# Mutating a nanobody against an archaeal RNA-binding protein

The starting design is a 119-residue nanobody, placed against the strands, helices and a connecting loop of an RNA-binding protein from Methanopyri.

Target: MSEDDRLYDMVIPLGTPADVIAEVEKRCNVKLVQRKIETGSGGKTTVLAFRGTKEDLEEARKVLRELMERKVEELSGSRRSDRS

Starting nanobody: EVQLQESGGGLVQAGGSLRLSCAASGRTDGIYNMGWFRQAPGKEREFVAEIDWETGFTYYADSVKGRFTISRDNAKNTVYLQMNSLKPEDTAVYYCAAFPMFSPDPIYWGQGTQVTVSS

Predicted structure:
């Protein structure tokens, strides 16, 4: 079995806006999954992850970073654009 | 496989500061992100801050932005959370978290350290 065919879950940074998450899933060969993780004292936490092969997850990570950097720049740029 | 050791919690008055530390050991290869979450009494565990292990890029929850700073120590797999201008609403158990890149277990958690901010 090739490890290239194996699927993994890569946790999405929790501050990631939902529209960015949706755009990554739309553009990349990954699937959005929700995981409930037990914390050991009866508590749970919910995380979102992208499920895909290693190669597809590496591409998704790149796209995610690019979209997040652009969103941050848009917020900063909007304030500068208001001045001009 | 990965052990997270937290320290620095305690009791502090409102307006005060604390620094939390979290050292990762064991099989730390493949960890791409580390961060802090907190869980206040009667509330769900919430994200506080995270740092990308490769790039050093940081993210903060809006509720702590400007007051808390996450950082890392290149000498070891250690992250810090500098908490300034503490408020009673910051009272919680703070958990260190490590995020492996390719794993069936998406998050490794520390044991938690109590932070109590009195008014």
């Amino acid at each position: 079995m090739s490890e290239d065919d194996r699927l993994y879950d890569m946790v999405i940074p929790l501050g990631t806006p939902a529209d960015v998450i949706a755009e990554v899933e739309k553009r990349c060969n990954v699937k959005l999954v929700q995981r409930k993780i037990e914390t050991g004292s009866g508590g749970k936490t919910t995380v979102l992850a992208f499920r895909g092969t290693k190669e597809d997850l590496e591409e998704a990570r790149k796209v995610l970073r690019e979209l997040m950097e652009r969103k941050v720049e848009e917020l900063s740029g909007s304030r500068r654009s208001d001045r001009s | 496989e990965v052990q997270l050791q937290e320290s620095g919690g305690g009791l502090v008055q409102a307006g005060g500061s604390l620094r939390l530390s979290c050292a990762a050991s064991g099989r730390t290869d493949g960890i791409y992100n580390m961060g802090w979450f907190r869980q206040a009494p009667g509330k769900e565990r919430e994200f506080v801050a995270e740092i990308d292990w490769e790039t050093g890029f940081t993210y903060y929850a809006d509720s702590v932005k400007g007051r808390f700073t996450i950082s890392r120590d290149n000498a070891k797999n250690t992250v810090y959370l500098q908490m300034n201008s503490l408020k009673p609403e910051d009272t919680a158990v703070y958990y260190c978290a490590a995020f492996p890149m390719f794993s069936p277990d998406p998050i490794y958690w520390g044991q938690g350290t109590q932070v109590t901010v009195s008014s």

Numbering runs sequentially along each chain, without an antibody scheme. Every structure and verdict here comes from prediction, and no affinity is measured.

The nanobody's CDR3 lies across target V11, I37 and the helix carrying K54 to R61. Its CDR2 meets target P13 and M68 and forms salt bridges to R61 and R65. In CDR1, Y32 touches target M10 and V11, while framework residues reach target L14 and T39. Each round mutates the incumbent, the best nanobody so far.

1. What does P106N do in CDR3, where the proline rests against target I37? The calculation finds no real difference, so the starting design stays. The asparagine keeps I37 and hydrogen-bonds to target R35, and the pose shifts, but an added bond need not mean a net gain.

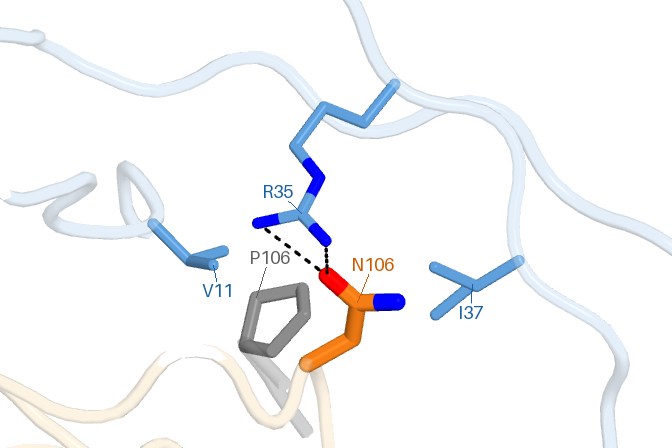
P106N near target V11, R35 and I37, with the old side chain gray, the new one orange and target residues blue. Only one of the repeated predictions is pictured each time, with dashes for its possible hydrogen bonds; the text goes by what most predictions agree on, which may be fewer bonds.

2. How does I107E fare, replacing a CDR3 isoleucine that touches target V11? It is computed to be strongly unfavorable, and the variant cannot be placed with confidence. Burying a carboxylate against a hydrophobic strand residue would probably cost hydration with little in return.

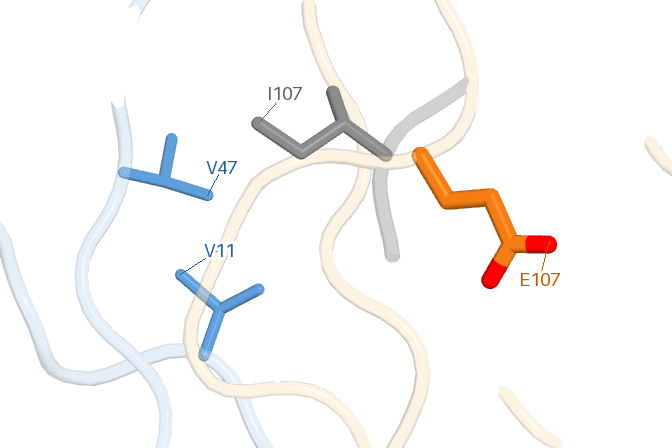
I107E near target V11 and V47, with the variant laid onto the earlier design's pose.

3. What follows from E50F, at a CDR2 glutamate lying against target P13? The mutation is expected to hurt. No reliable pose emerges, so contacts cannot explain it, though a rigid ring may be too bulky beside this loop.

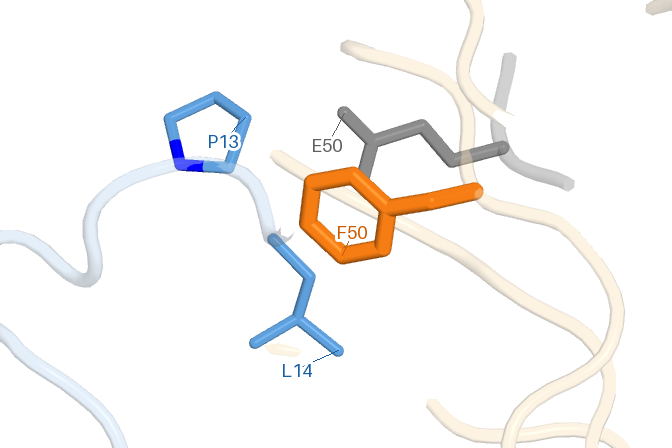
E50F beside target P13 and L14.

4. And F57I, where the CDR2 phenylalanine has no consistent target contact? The calculation strongly favors it, and it becomes the incumbent. The isoleucine nestles against target M68 and E69, suggesting that a smaller, branched side chain fits this helix better. Binder E54 loses its salt bridge to target R61, but the framework gains a grip: E44 pairs with target K36, and R45 forms a backbone-to-backbone hydrogen bond with target K44.

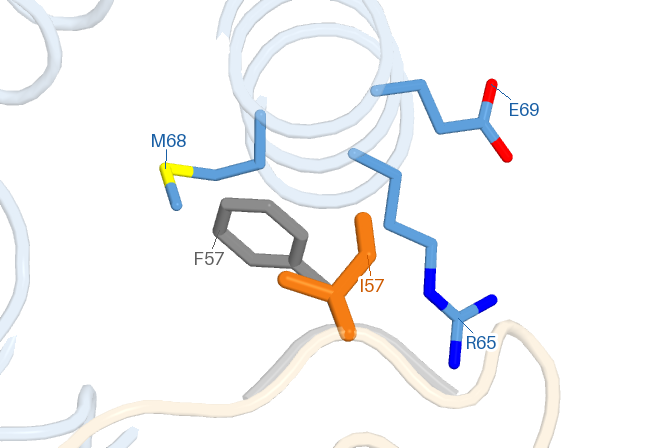
F57I near target R65, M68 and E69, with the old binder laid onto the new pose.

5. What comes of F99Y, adding a hydroxyl to the CDR3 ring that touches target V11? It is expected to hurt badly. The tyrosine meets target P13 instead, and the framework grip goes, including binder R45's backbone bond to target T45. The hydroxyl may not fit this nonpolar spot, displacing the nanobody.

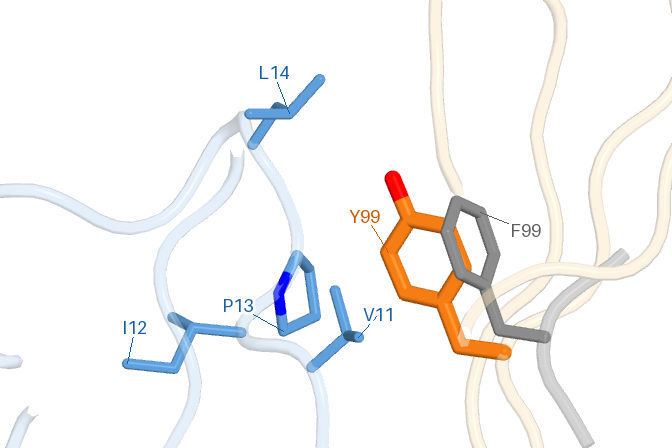
F99Y near target V11, I12, P13 and L14.

6. How is Y59D received, given that this CDR2 tyrosine spans target P13, G15, T16 and M68? The calculation heavily disfavors it. The aspartate retains only G15, and the framework grip is lost. A short, charged side chain probably cannot cover both loop and helix as the ring does.

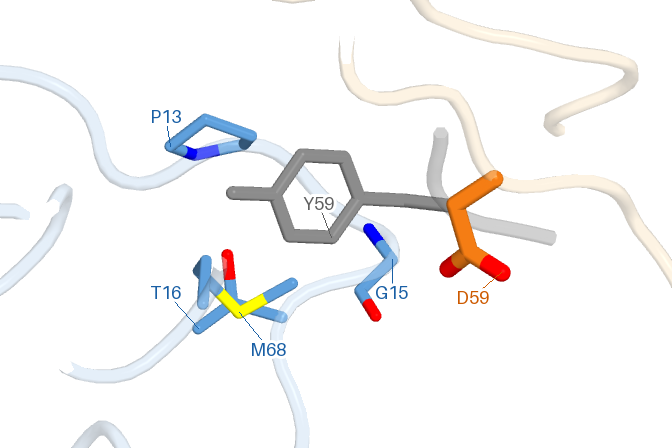
Y59D near target P13, G15, T16 and M68.

7. What happens with P100V+P106D in CDR3, where P100 has no lasting contact and P106 touches target I37? The pair is computed to be favorable and joins F57I in the incumbent. V100 stays uninvolved, while D106 touches target V11 and forms a salt bridge with target R35. That charge pairing is a plausible cause, but replacing two prolines may also relax the loop, and neither mutation is tested alone.

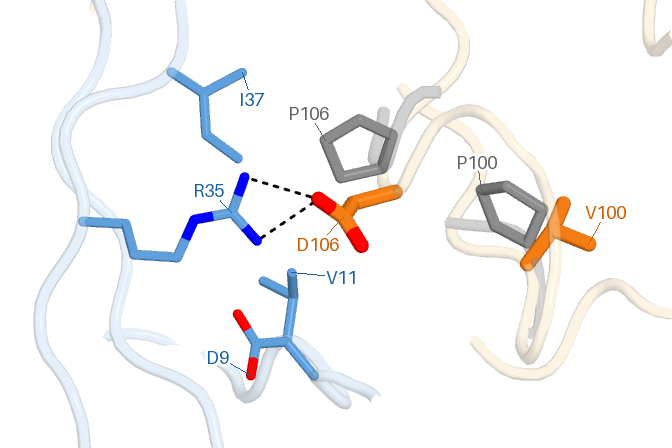
P100V+P106D near target D9, V11, R35 and I37.

8. Where does S103D+I107V lead, with S103 making no regular contact and I107 now against target I37? The predicted result is about level, and the incumbent stays. D103 finds no partner and V107 keeps I37, although binder D106 slips off target V11. Valine presumably preserves the hydrophobic character that glutamate lacks at 107.

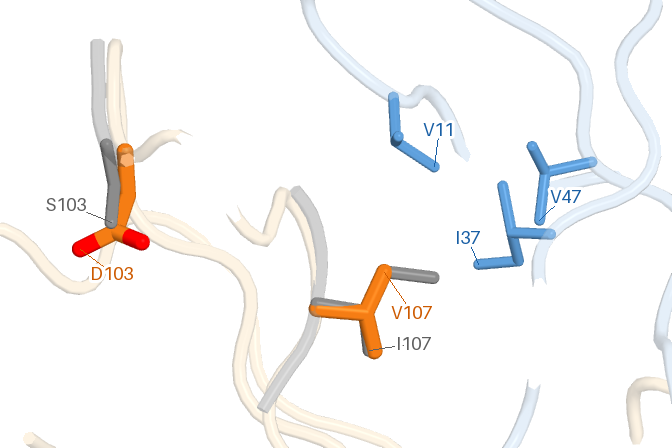
S103D+I107V near target V11, I37 and V47.

9. What about I57R+D106A, which replaces the residue touching target M68 and E69 and the one touching V11 and R35? Together they are strongly disfavored by the calculation. R57 reaches target V72 and M68, hydrogen-bonding to the latter's backbone, but A106 only grazes target D9, V11 and R35. The R35 salt bridge and the framework grip both disappear. Either mutation could be responsible.

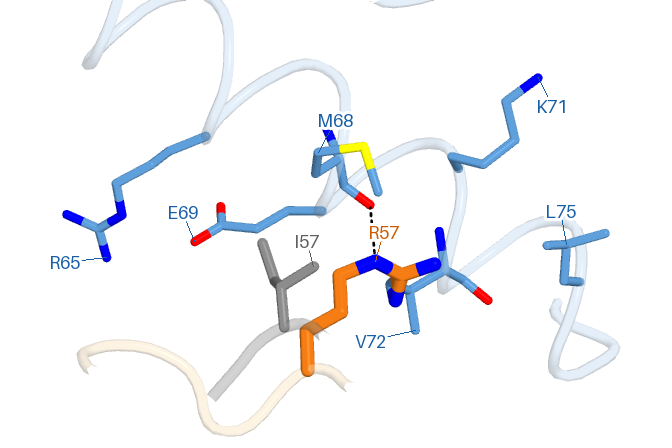
I57R near target R65, M68, E69, K71, V72 and L75.

10. How does D105K+D106N compare, when CDR3's D105 has no stable partner and D106 touches target V11 and pairs with R35? The computed effect is neutral, and neither is kept. K105 remains uninvolved. N106 hydrogen-bonds to target R35 and the D9 backbone and touches V11 and I37, while binder W109 bonds to the target E38 backbone. These bonds may offset the lost salt bridge and a partly lost framework grip.

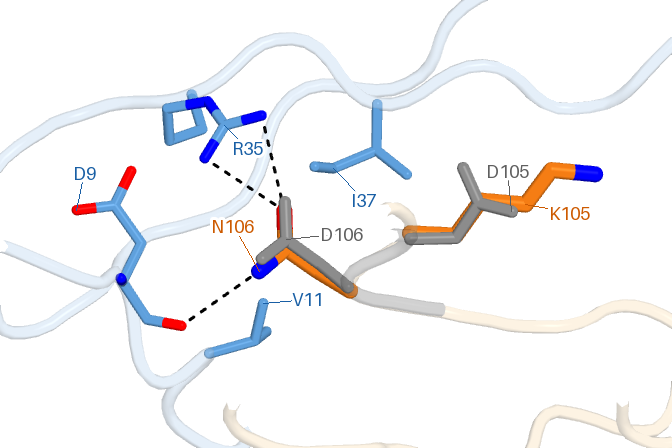
D105K+D106N near target D9, V11, R35 and I37.

11. What is the effect of Y32F+F99I, where Y32 touches target M10 and hydrogen-bonds to the V11 backbone, and F99 touches V11? It is computed to be very unfavorable. F32 spreads over target M10, P13, R61 and R65, and I99 meets V11 and P13, but the backbone bond and the framework grip are gone. Y32's hydroxyl may help position the nanobody, although the change at 99 could equally be the cause.

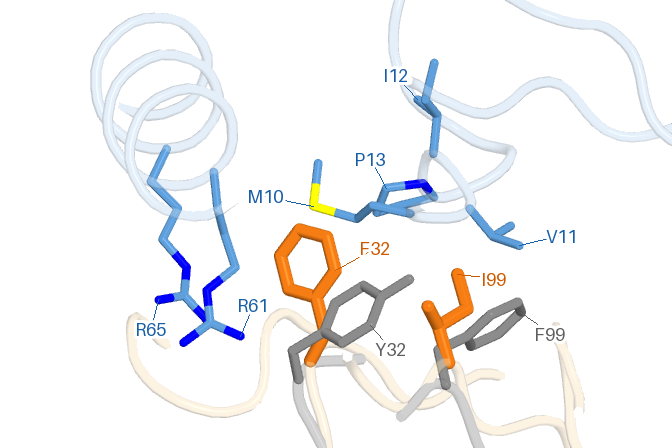
Y32F+F99I near target M10, V11, I12, P13, R61 and R65.

12. What does Y59L make of the site where tyrosine covers target P13, T16 and M68? It is expected to hurt considerably. Leucine touches target G15 and M68 but misses P13 and T16, and the framework grip lapses. Taken with Y59D, this suggests that the site needs the ring's reach as well as hydrophobicity.

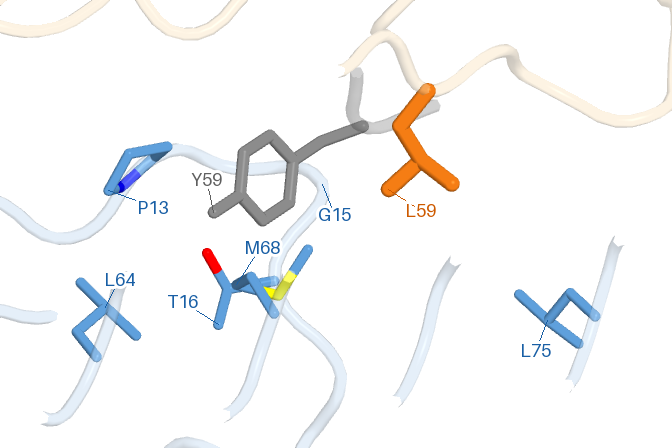
Y59L near target P13, G15, T16, L64, M68 and L75.

13. What does D105K do alone, at a position with no lasting target contact? The calculation disfavors it. The lysine has no partner either, yet the framework grip is lost, which local contacts do not explain. The level result in round 10 hints that N106 compensates for this mutation.

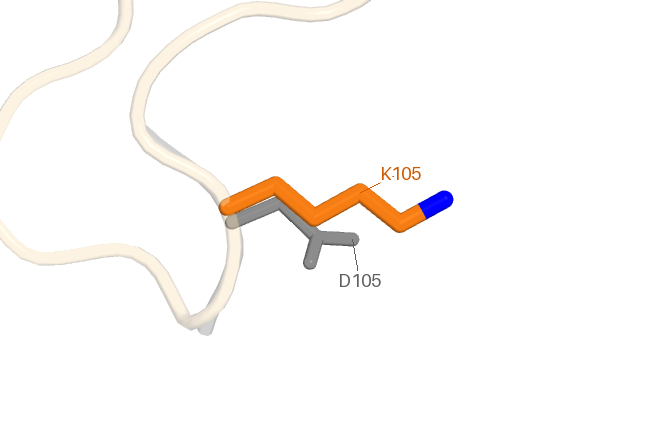
D105K, with no target residue close enough to draw.

14. And S103D alone, at another CDR3 position without a regular partner? It is expected to make little difference and is not kept. The aspartate stays clear of the target, though binder D106 again leaves target V11. By comparison with round 8, I107V also appears roughly neutral.

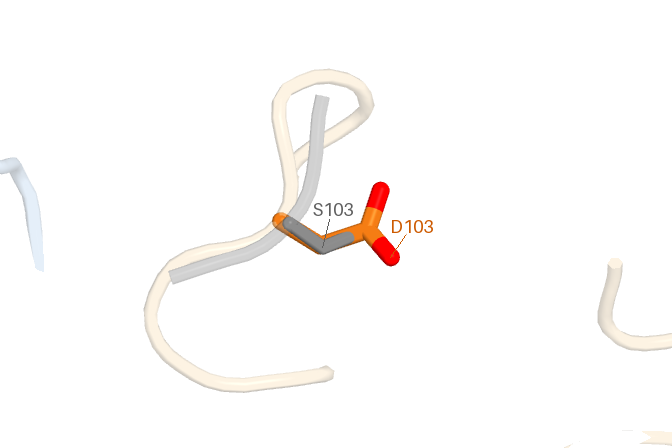
S103D, with no target residue near enough to be shown.

15. How does F102Y play out, at the CDR3 ring contacting target Y8, K54, L57 and E58? The calculation rates it about even with the incumbent, which stays. Tyrosine keeps Y8 and K54 and hydrogen-bonds to E58 and the K54 backbone, but loses L57, while binder R45 loses its bond to target K44. The polar gains seem to balance these losses.

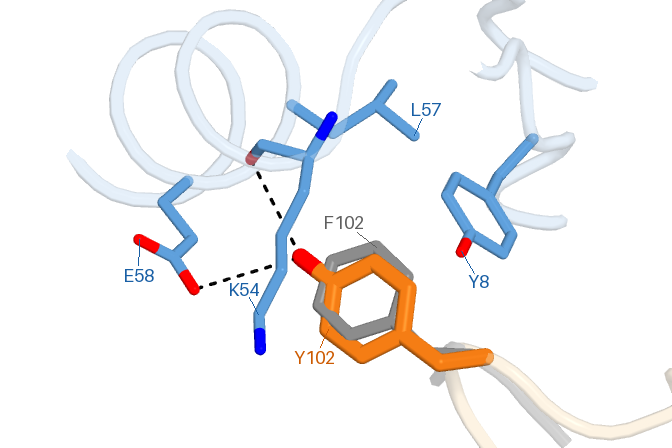
F102Y among target Y8, K54, L57 and E58.

16. What results from D52P+F102L, replacing CDR2's salt bridge to target R65 and that same CDR3 ring? The combination is computed to be unfavorable. P52 touches target P13 instead of R65, L102 keeps only target Y8 and K54, and part of the framework grip goes. Lost charge pairing and a less filled site are both plausible causes, and cannot be separated here.

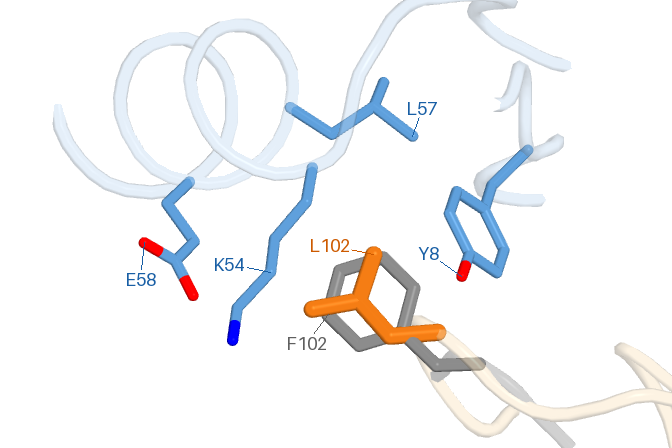
F102L among target Y8, K54, L57 and E58.

The best design overall carries F57I+P100V+P106D. The calculation favors it far above the start, with moderate confidence in the modelled interface.

Final nanobody: EVQLQESGGGLVQAGGSLRLSCAASGRTDGIYNMGWFRQAPGKEREFVAEIDWETGITYYADSVKGRFTISRDNAKNTVYLQMNSLKPEDTAVYYCAAFVMFSPDDIYWGQGTQVTVSS

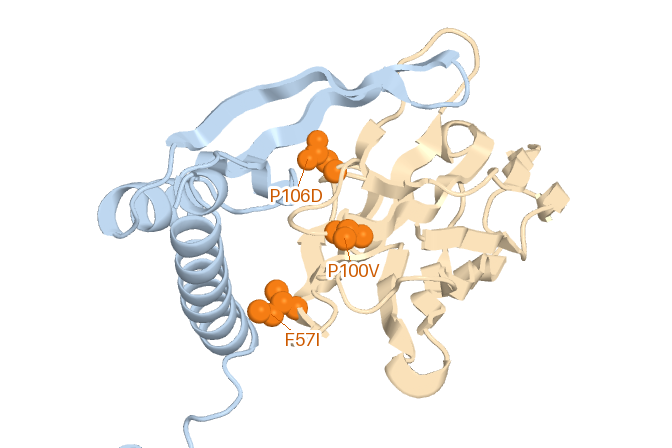
The final complex, with the target pale blue, the nanobody pale orange and side chains that differ from the start as orange spheres.

What does this target want from a binder? The predictions favor hydrophobic coverage with polar partners around it. The clearest gain is isoleucine at binder 57, against target M68 and E69. They also favor tyrosine at 59 spanning loop and helix, phenylalanine at 99 against target V11, isoleucine or valine at 107 by target I37, and an aromatic ring at 102 near target Y8 and K54.

On evidence from paired mutations, they favor aspartate or possibly asparagine at binder 106 facing target R35, aspartate at 52 facing target R65, and Y32 bonded to the target V11 backbone. The framework grip of binder E44 and R45 on target K36, K44 and T45 weakens in many disfavored variants, though partial loss is sometimes tolerated.

The predictions argue against glutamate at binder 107, phenylalanine at 50, tyrosine at 99, aspartate or leucine at 59, and lysine alone at 105, even though that position has no steady contact with the target.